# Recognition of the thioesterase YbgC by a minibinder

A tyrosine near the start of a helix is the landmark of this site on the acyl-CoA thioester hydrolase YbgC. Beside it runs a β-strand whose backbone is available for pairing, so the target offers both a nonpolar patch and a row of hydrogen-bonding groups.

The target sequence was: MTTPFVFPIRIYWEDTDAGGIVFYANYLKFFERARTEWLRSLGIQQQVLKEESGGMFVVSETQIKYFSPARLDDLLEVTAHTAEAGRASLVLAQQAWLTLDGERKLLAEGTIRIGWVDSNTLKPGRIPAAILEALQ

The starting binder, 74 residues long, was: SIKEELLAHPHIEEVDVEGNIIDIIFRNAGEDVVYEVIHRLAREHGIISVTQRLLEIDPDKDKRMYRVRVEILN

Modelled complex:
């Protein structure tokens, strides 16, 4: 069983509201950063992919549940792993964790449906086989 | 009302409120607009979950359509 991809994210002032609480929508940005780094770790650079293949990933649906807030200076562990892989879409599972006093706490979790589109027409298409092979 | 306040937003086209579920259609909007509205709802009412679905893609990321379903705390 492989270990899920984990990307650390430190919470800065820019991530928080006036009360020092992370803007709830910023979890979606944290998930996006983690996905970008996950793809990079597999040798997939999205701009190069777009240029070479003529297509690109598009997030078609995001579902997120919120459990606890994050605060300034928290160090989050943001995870990513493939939950489902099909010819035309991927579903990723992502979670944001915080460790306090040796106890790991789930702050948010979500599922992200990612499709593939032609970069010119924006019509749905099949994910390139080389990408699907890299995700194995 | 929540519905009336949201419908005043220039990028919100439709709002439906059933109990603690708010369904919103954003038109001509980027993700930053959607995120700002989600955060406002979270601060004012609390949130349990959000589902965000891209309805129409535009090459200009600031002109897309989204359907956003927010489950708030009562």
């Amino acid at each position: 069983m492989t270990t899920p991809f984990v990307f650390p994210i430190r919470i800065y002032w820019e991530d928080t509201d006036a009360g020092g609480i992370v803007f709830y929508a910023n979890y979606l940005k944290f998930f996006e950063r983690a996905r970008t780094e996950w793809l990079r770790s597999l040798g997939i650079q999205q701009q190069v992919l777009k240029e070479e293949s003529g297509g690109m990933f598009v997030v078609s649906e995001t579902q997120i549940k919120y459990f606890s807030p994050a605060r300034l200076d928290d160090l989050l562990e943001v995870t990513a792993h493939t939950a489902e892989a099909g010819r035309a879409s991927l579903v990723l599972a992502q979670q944001a964790w915080l460790t306090l006093d040796g106890e790991r706490k789930l702050l948010a979790e979500g599922t992200i449906r990612i499709g593939w589109v032609d970069s010119n027409t924006l019509k749905p298409g099949r994910i390139p086989a080389a990408i699907l092979e890299a995700l194995q | 009302s929540i519905k009336e306040e949201l419908l005043a937003h220039p990028h919100i086209e439709e709002v439906d409120v059933e109990g603690n579920i708010i369904d919103i259609i954003f038109r001509n909007a980027g993700e930053d607009v959607v995120y700002e509205v989600i955060h406002r709802l979270a601060r004012e009412h609390g949130i349990i979950s959000v589902t965000q679905r891209l309805l129409e893609i535009d090459p200009d990321k600031d002109k897309r359509m989204y359907r956003v379903r927010v489950e708030i705390l009562n």

All structures were computed rather than measured, as was every verdict on whether a mutation helped, harmed or preserved binding.

In the starting model, the binder's second helix lay against target F23, the landmark Y24, A25, L28 and K29. Its third strand paired with the target strand from S60 to Y66, and the following loop reached target V58 and L122. Each mutant was made from, and compared with, the best design so far, called the incumbent.

## 1. H39F

For the H39F mutant, predicted affinity fell relative to the incumbent. Binder H39, in the second helix, had rested against target F23 and formed a hydrogen bond to the backbone of Y24. Phenylalanine preserved the contact with F23, but its ring has no polar atom with which to make that bond. The loss suggested that aromatic packing alone was not enough here.

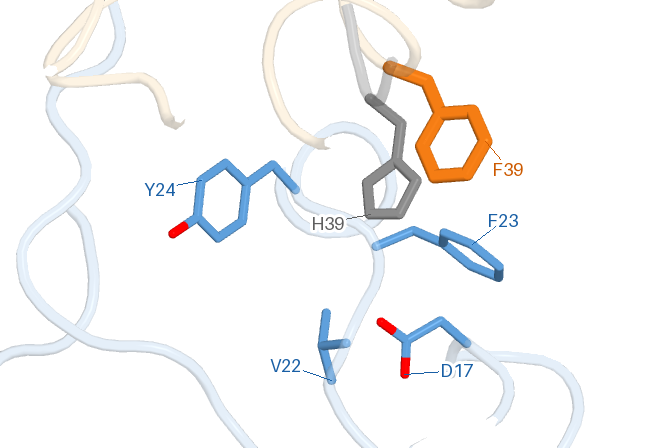
H39F is shown with the old side chain in gray, the new one in orange, and target D17, V22, F23 and Y24 in blue. Only one of the repeated predictions is pictured each time, with dashes for its possible hydrogen bonds; the text goes by what most predictions agree on, which may be fewer bonds.

## 2. A42Y

Given A42Y, binding was expected to be essentially unaltered. The alanine, about a helical turn beyond binder H39, had touched target Y24, whereas tyrosine reached to target I21. Nearby contacts were redistributed: binder I38 and V50 met Y24 as I47 left it, and H39 gained a hydrogen bond to target D17. Binder Y35 and V50 lost target K29 and Y66, respectively. Gains and losses may have canceled, and alanine was retained.

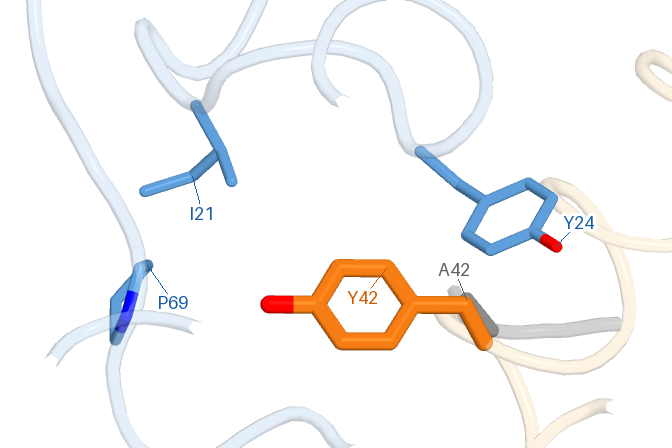
A42Y is shown with target I21, Y24 and P69.

## 3. Y35F

In predicted binding, Y35F and the incumbent tied. Either ring, projecting from the binder's second helix, covered target A25, L28 and K29, and the mutant also showed packing between binder R53 and target E61. The ring therefore seemed to do the work at position 35, with little help from the hydroxyl. The mutation was not carried forward.

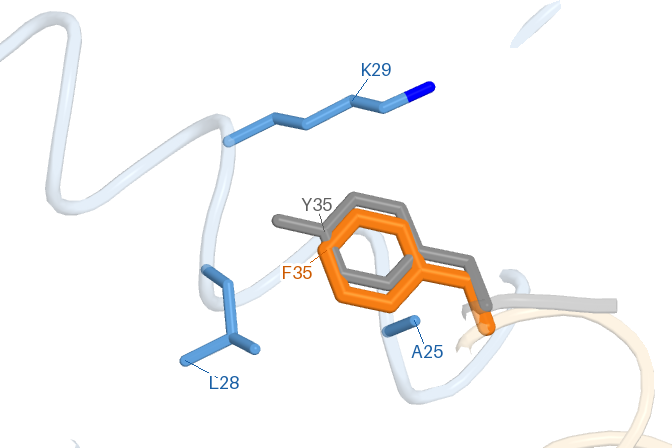
Y35F is shown with target A25, L28 and K29.

## 4. D58V

The prediction was that D58V left binding about unchanged. This binder loop residue only grazed target L122, whether aspartate or valine, while elsewhere binder V50 lost contact with target Y66. A nonpolar side chain generally helps when it becomes buried, and this position probably offered too little cover. The starting design remained the incumbent.

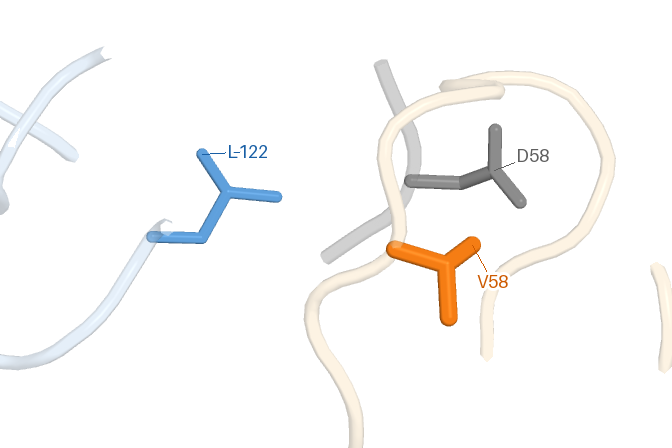
D58V is shown with target L122.

## 5. I47Y

For the I47Y mutant, computed affinity fell sharply. Binder I47, in the loop leading into the third strand, had nestled against target Y24 and Y66, bridging the helical and strand portions of the site. Tyrosine gave up both partners and lay against target F67 instead. Binder Y35 also lost target K29, and binder S49 lost target K65. The long, rigid ring apparently could not occupy the isoleucine's place and disturbed the wider interface.

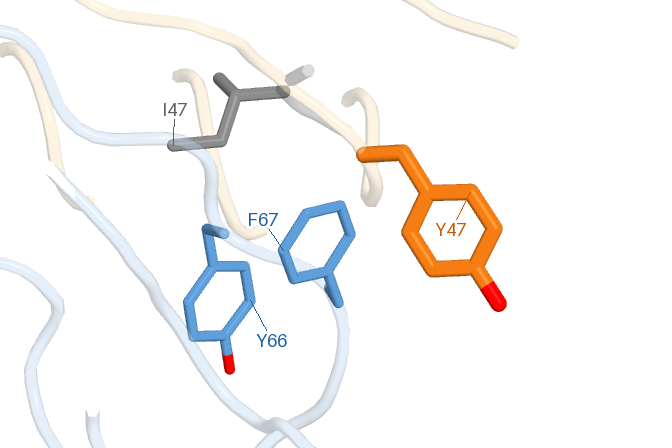
I47Y is shown with target Y66 and F67, the old binder being superimposed on the new pose.

## 6. Q52Y

With Q52Y, binding was expected to diminish. Binder Q52, in the third strand, shared a backbone hydrogen bond with target T62. Tyrosine kept this bond and added packing against target L28 and T62, while binder R53 settled against target E61. These added contacts did not explain the decline, a reminder that touching more of a target need not mean fitting it better.

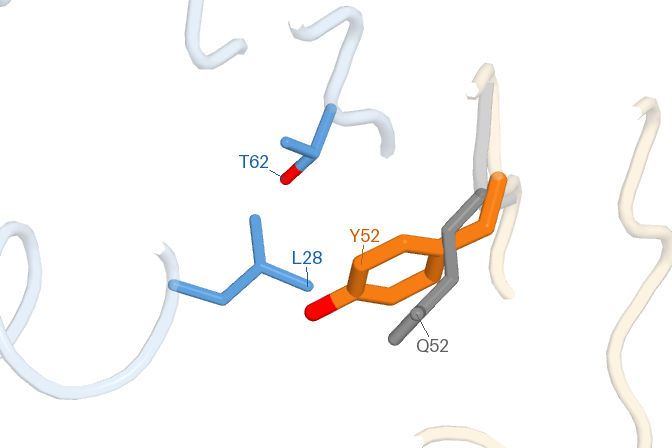
Q52Y is shown with target L28 and T62.

## 7. H39N

Between H39N and the incumbent, the predicted advantage in binding went to the mutant. Asparagine preserved the histidine's contact with target F23 and its hydrogen bond to the Y24 backbone, then added packing against target A25 and a hydrogen bond to that residue's backbone. Main-chain groups at the start of a helix often lack partners, and a compact amide is well shaped to supply one.

That fit presumably outweighed the loss of the salt bridge from binder R43 to target D17, along with the contacts of binder V50 and P59 with target Y66 and L122, respectively. H39N became the incumbent.

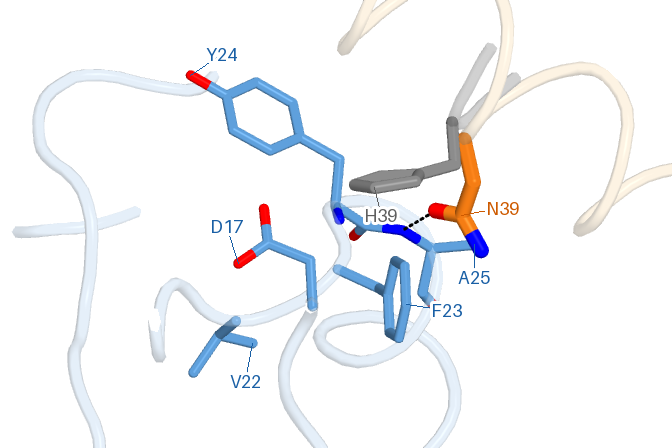
H39N is shown with target D17, V22, F23, Y24 and A25.

## 8. L54Q

The calculation suggested that L54Q, added to H39N, left binding much as it was. In the binder's third strand, leucine had both leaned on target S60 and paired with its backbone. Glutamine kept only the backbone bond, while binder I57 gained contact with target V58 and binder P59 with target L122. The leucine's packing thus appeared dispensable or readily offset. The mutation was not adopted.

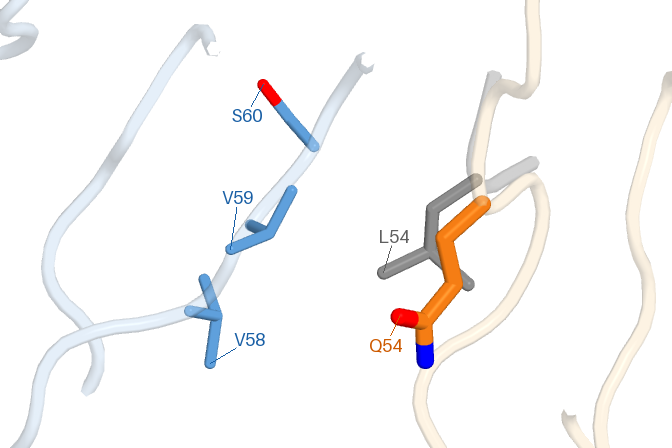
L54Q is shown with target V58, V59 and S60.

## 9. I47V

For the I47V mutant, predicted affinity stayed level. Valine is one carbon smaller than isoleucine but has the same branching next to the backbone, and from the binder loop it still reached target Y24 and Y66. Together with the tyrosine mutant, this pointed to a preference for a compact aliphatic group that touches both rings. Isoleucine stayed in place.

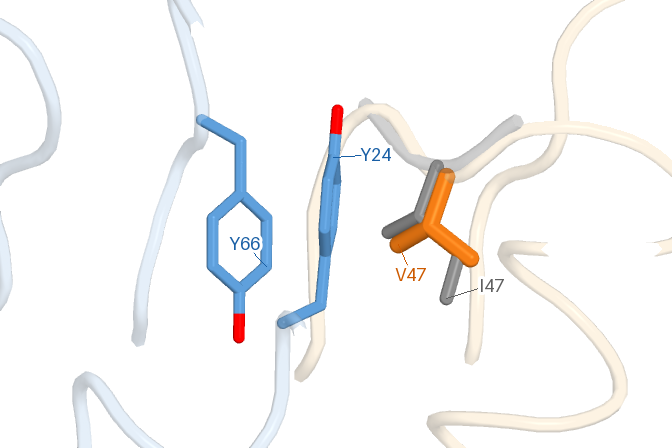
I47V is shown with target Y24 and Y66.

## 10. L54H

Given L54H, modelled binding was diminished. Histidine maintained the leucine's packing and backbone pairing with target S60, and it also touched target V59 and hydrogen-bonded to its backbone. Along the same binder strand, however, T51 lost contact with target Q63. Since glutamine had been tolerated, polarity alone was an unlikely cause. The rigid ring may instead have altered how the strand sat.

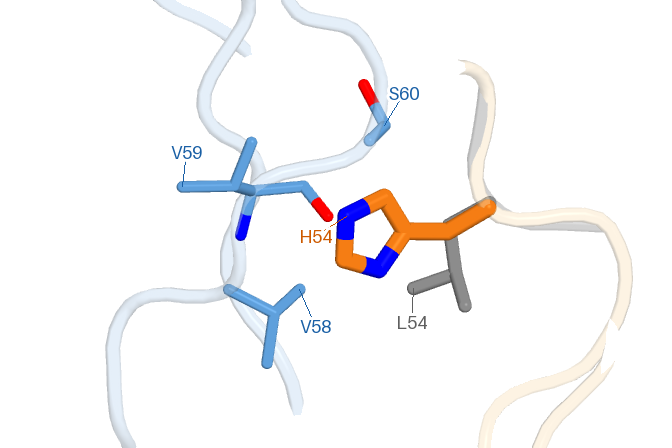
L54H is shown with target V58, V59 and S60.

## 11. Q52P

Q52P drew even with the incumbent in computed binding. Proline kept the backbone hydrogen bond to target T62 and packed against that residue, while binder P59 regained target L122. Proline often disrupts strands because it lacks an amide hydrogen, but its carbonyl can still accept a hydrogen bond, which may explain the tolerance here. Glutamine was retained.

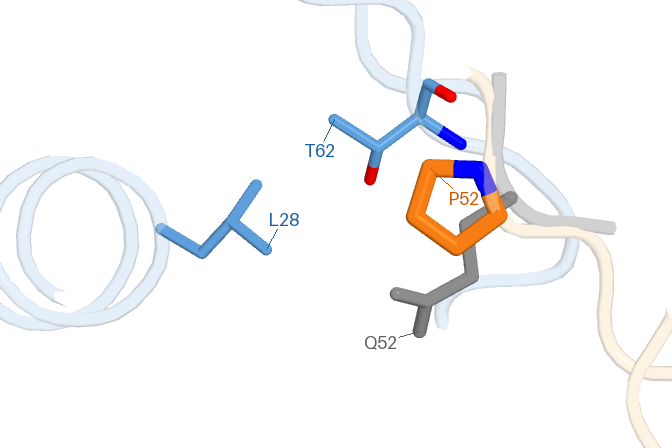
Q52P is shown with target L28 and T62.

## 12. A42V

A42V was predicted to weaken binding greatly. Like alanine, valine lay against target Y24, but binder N39 no longer packed against target A25. Renewed contacts from binder V50 to target Y66 and from binder P59 to target L122 did not compensate. Size alone was a poor explanation, since tyrosine had been tolerated in the starting design. Valine branches right beside the helix backbone, where its bulk may have been harder to turn away from Y24.

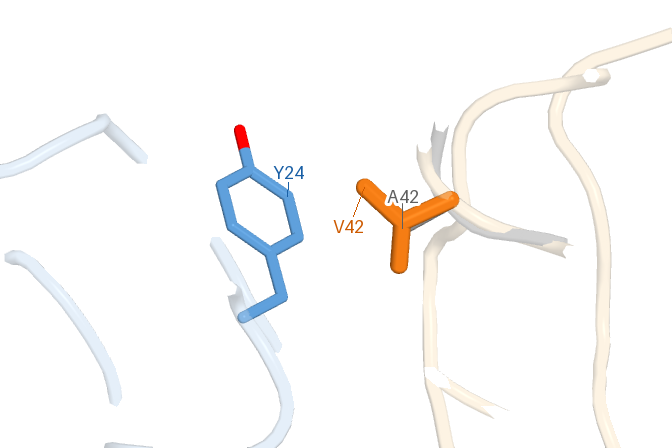
A42V is shown with target Y24.

## 13. N39S

For the N39S mutant, modelled affinity dropped below that of the incumbent. Serine only brushed target F23 and A25, and the asparagine's hydrogen bonds to the backbone of Y24 and A25 disappeared. Although polar, serine was probably too short to span the gap. All the residues tried at binder position 39 were consistent with a need for both hydrogen-bonding ability and sufficient reach.

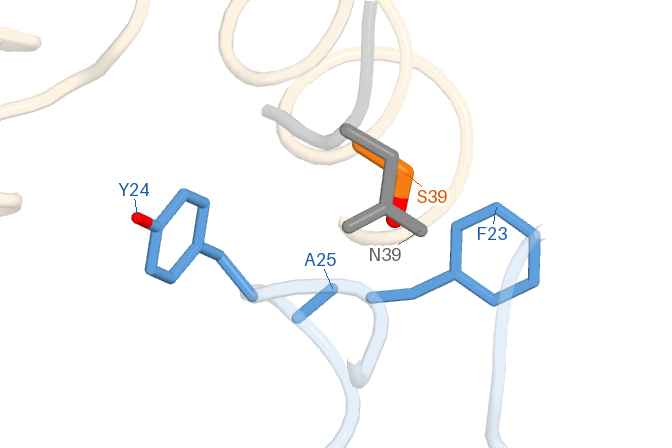
N39S is shown with target F23, Y24 and A25.

## 14. R53K

With R53K, expected binding was about the same. The arginine, in the binder's third strand, had formed a salt bridge with target E61, whereas lysine simply lay against that glutamate. The positive charge was conserved, so the exact geometry of the ion pair seemed to matter little. The incumbent kept its arginine.

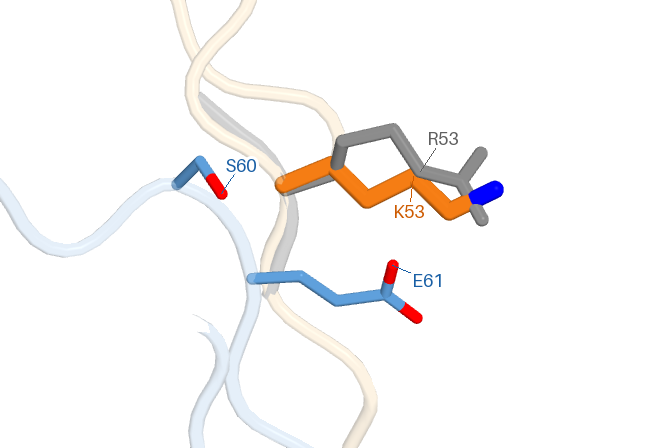
R53K is shown with target S60 and E61.

## 15. I38V

When I38V was set against the incumbent, predicted binding favored the incumbent. Binder I38, in the second helix, had reached target A25, but the shorter valine made no consistent contact with the target. Binder V50 and P59 recovered target Y66 and L122, respectively, without rescuing the mutant. The extra carbon of isoleucine plausibly helped to fill the space between the binder and target helices.

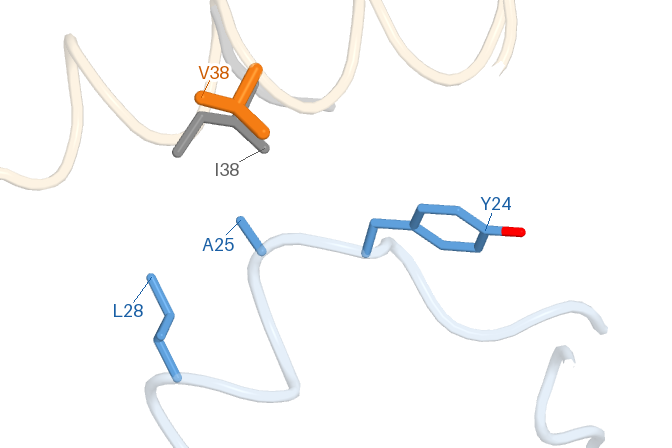
I38V is shown with target Y24, A25 and L28.

## 16. I48E

The prediction was that I48E strengthened binding. At the start of the binder's third strand, both residues made the same backbone hydrogen bond with target Y66. Binder P59 regained target L122, but that had also happened in level and poorer mutants, so the contacts did not explain the gain. Glutamate may have suited an exposed position better, or felt a distant attraction to target K65, although no salt bridge appeared. H39N+I48E became the incumbent.

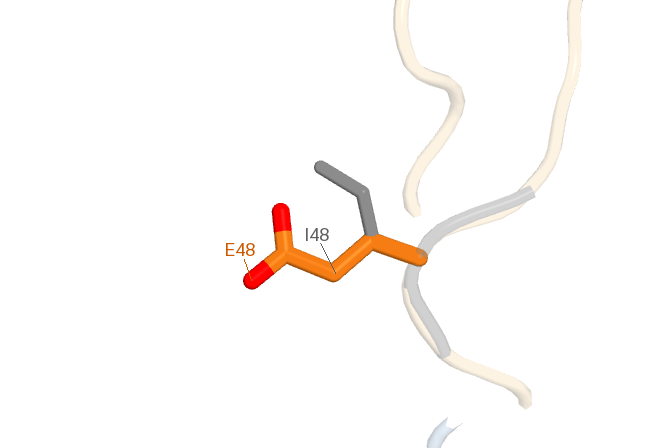
I48E is shown with no target residue close enough to be drawn.

## 17. I38V

For I38V, now made in H39N+I48E, predicted affinity again fell. This time valine kept the isoleucine's contact with target A25, and binder V50 gained target Y66. Outright loss of the A25 contact therefore could not account for both results. Looser packing, or valine's lower tendency to form a helix, would fit both.

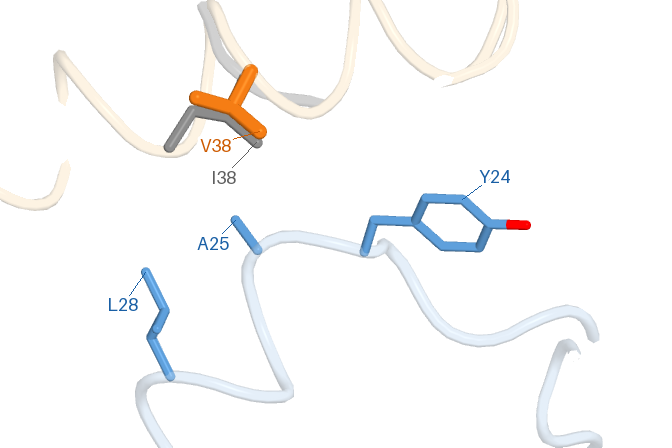
I38V in the H39N+I48E binder is shown with target Y24, A25 and L28.

## 18. Q52Y

Given Q52Y in the new incumbent, binding was once more expected to diminish. Tyrosine again added packing against target L28 and T62 to the existing backbone bond, but here binder L54 lost its packing against target S60. With proline tolerated and tyrosine twice disfavored, the bulky ring may have strained the strand pairing, though the contacts did not establish this.

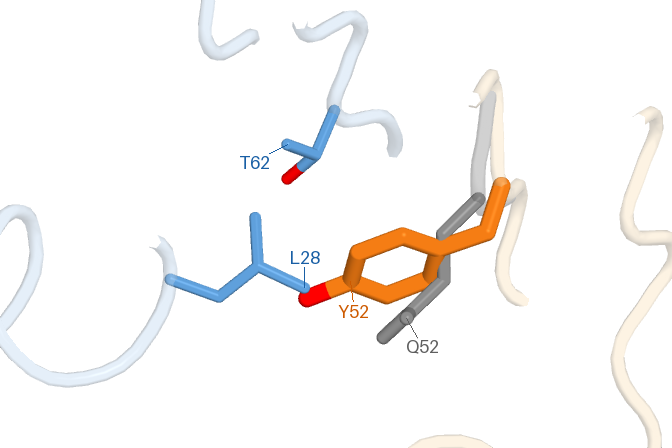
Q52Y in the H39N+I48E binder is shown with target L28 and T62.

## 19. A42K

Between A42K and the incumbent, the computed advantage in binding lay with the incumbent. Lysine rested against target Y24, as alanine had, and gained no salt bridge or hydrogen bond. Bringing an unpaired charge from the binder helix toward a largely nonpolar patch probably carried a cost in lost hydration. Alanine was retained.

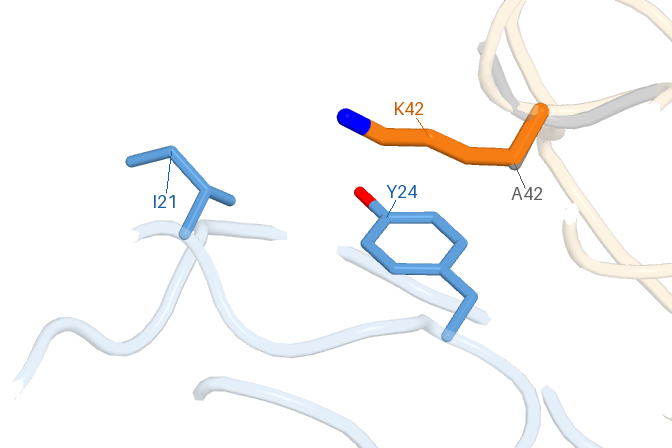
A42K is shown with target I21 and Y24.

## The final design and the preferences of the site

The best design was H39N+I48E, which was predicted to bind far better than the starting binder and had a confidently modelled interface.

Its sequence was: SIKEELLAHPHIEEVDVEGNIIDIIFRNAGEDVVYEVINRLAREHGIESVTQRLLEIDPDKDKRMYRVRVEILN

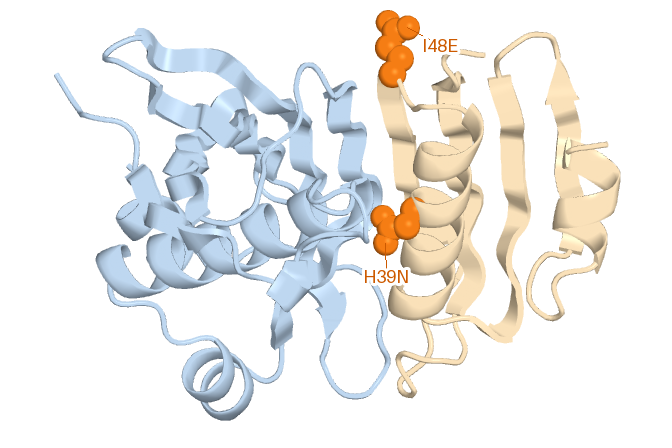
The final complex is shown with the target in pale blue, the binder in pale orange, and the side chains changed by H39N+I48E as orange spheres.

Along the binder helix, the predictions favored asparagine at position 39, where it could hydrogen-bond to the backbone of target Y24 and A25. Around it they supported an aromatic ring at 35, isoleucine at 38 and alanine at 42. In the adjoining loop, either isoleucine or valine at 47 bridged target Y24 and Y66.

Along the strand, binder positions 48, 50, 52 and 54 paired through their backbones with target Y66, I64, T62 and S60. Glutamate was preferred to isoleucine at 48, for uncertain reasons. Glutamine or proline served at 52, arginine or lysine at 53, and leucine or glutamine at 54. Outside the strand, binder E31 remained near the like-charged target E32, a possible liability that went untested.

The predictions weighed most heavily against tyrosine at binder position 47 and valine at 42, both replacing residues that touched target Y24. They also disfavored lysine at 42, valine at 38, phenylalanine or serine at 39, tyrosine at 52 and histidine at 54. Overall, they favored a binder that pairs with the target strand, fits compactly around Y24 and offers an amide to the backbone at the start of the target helix.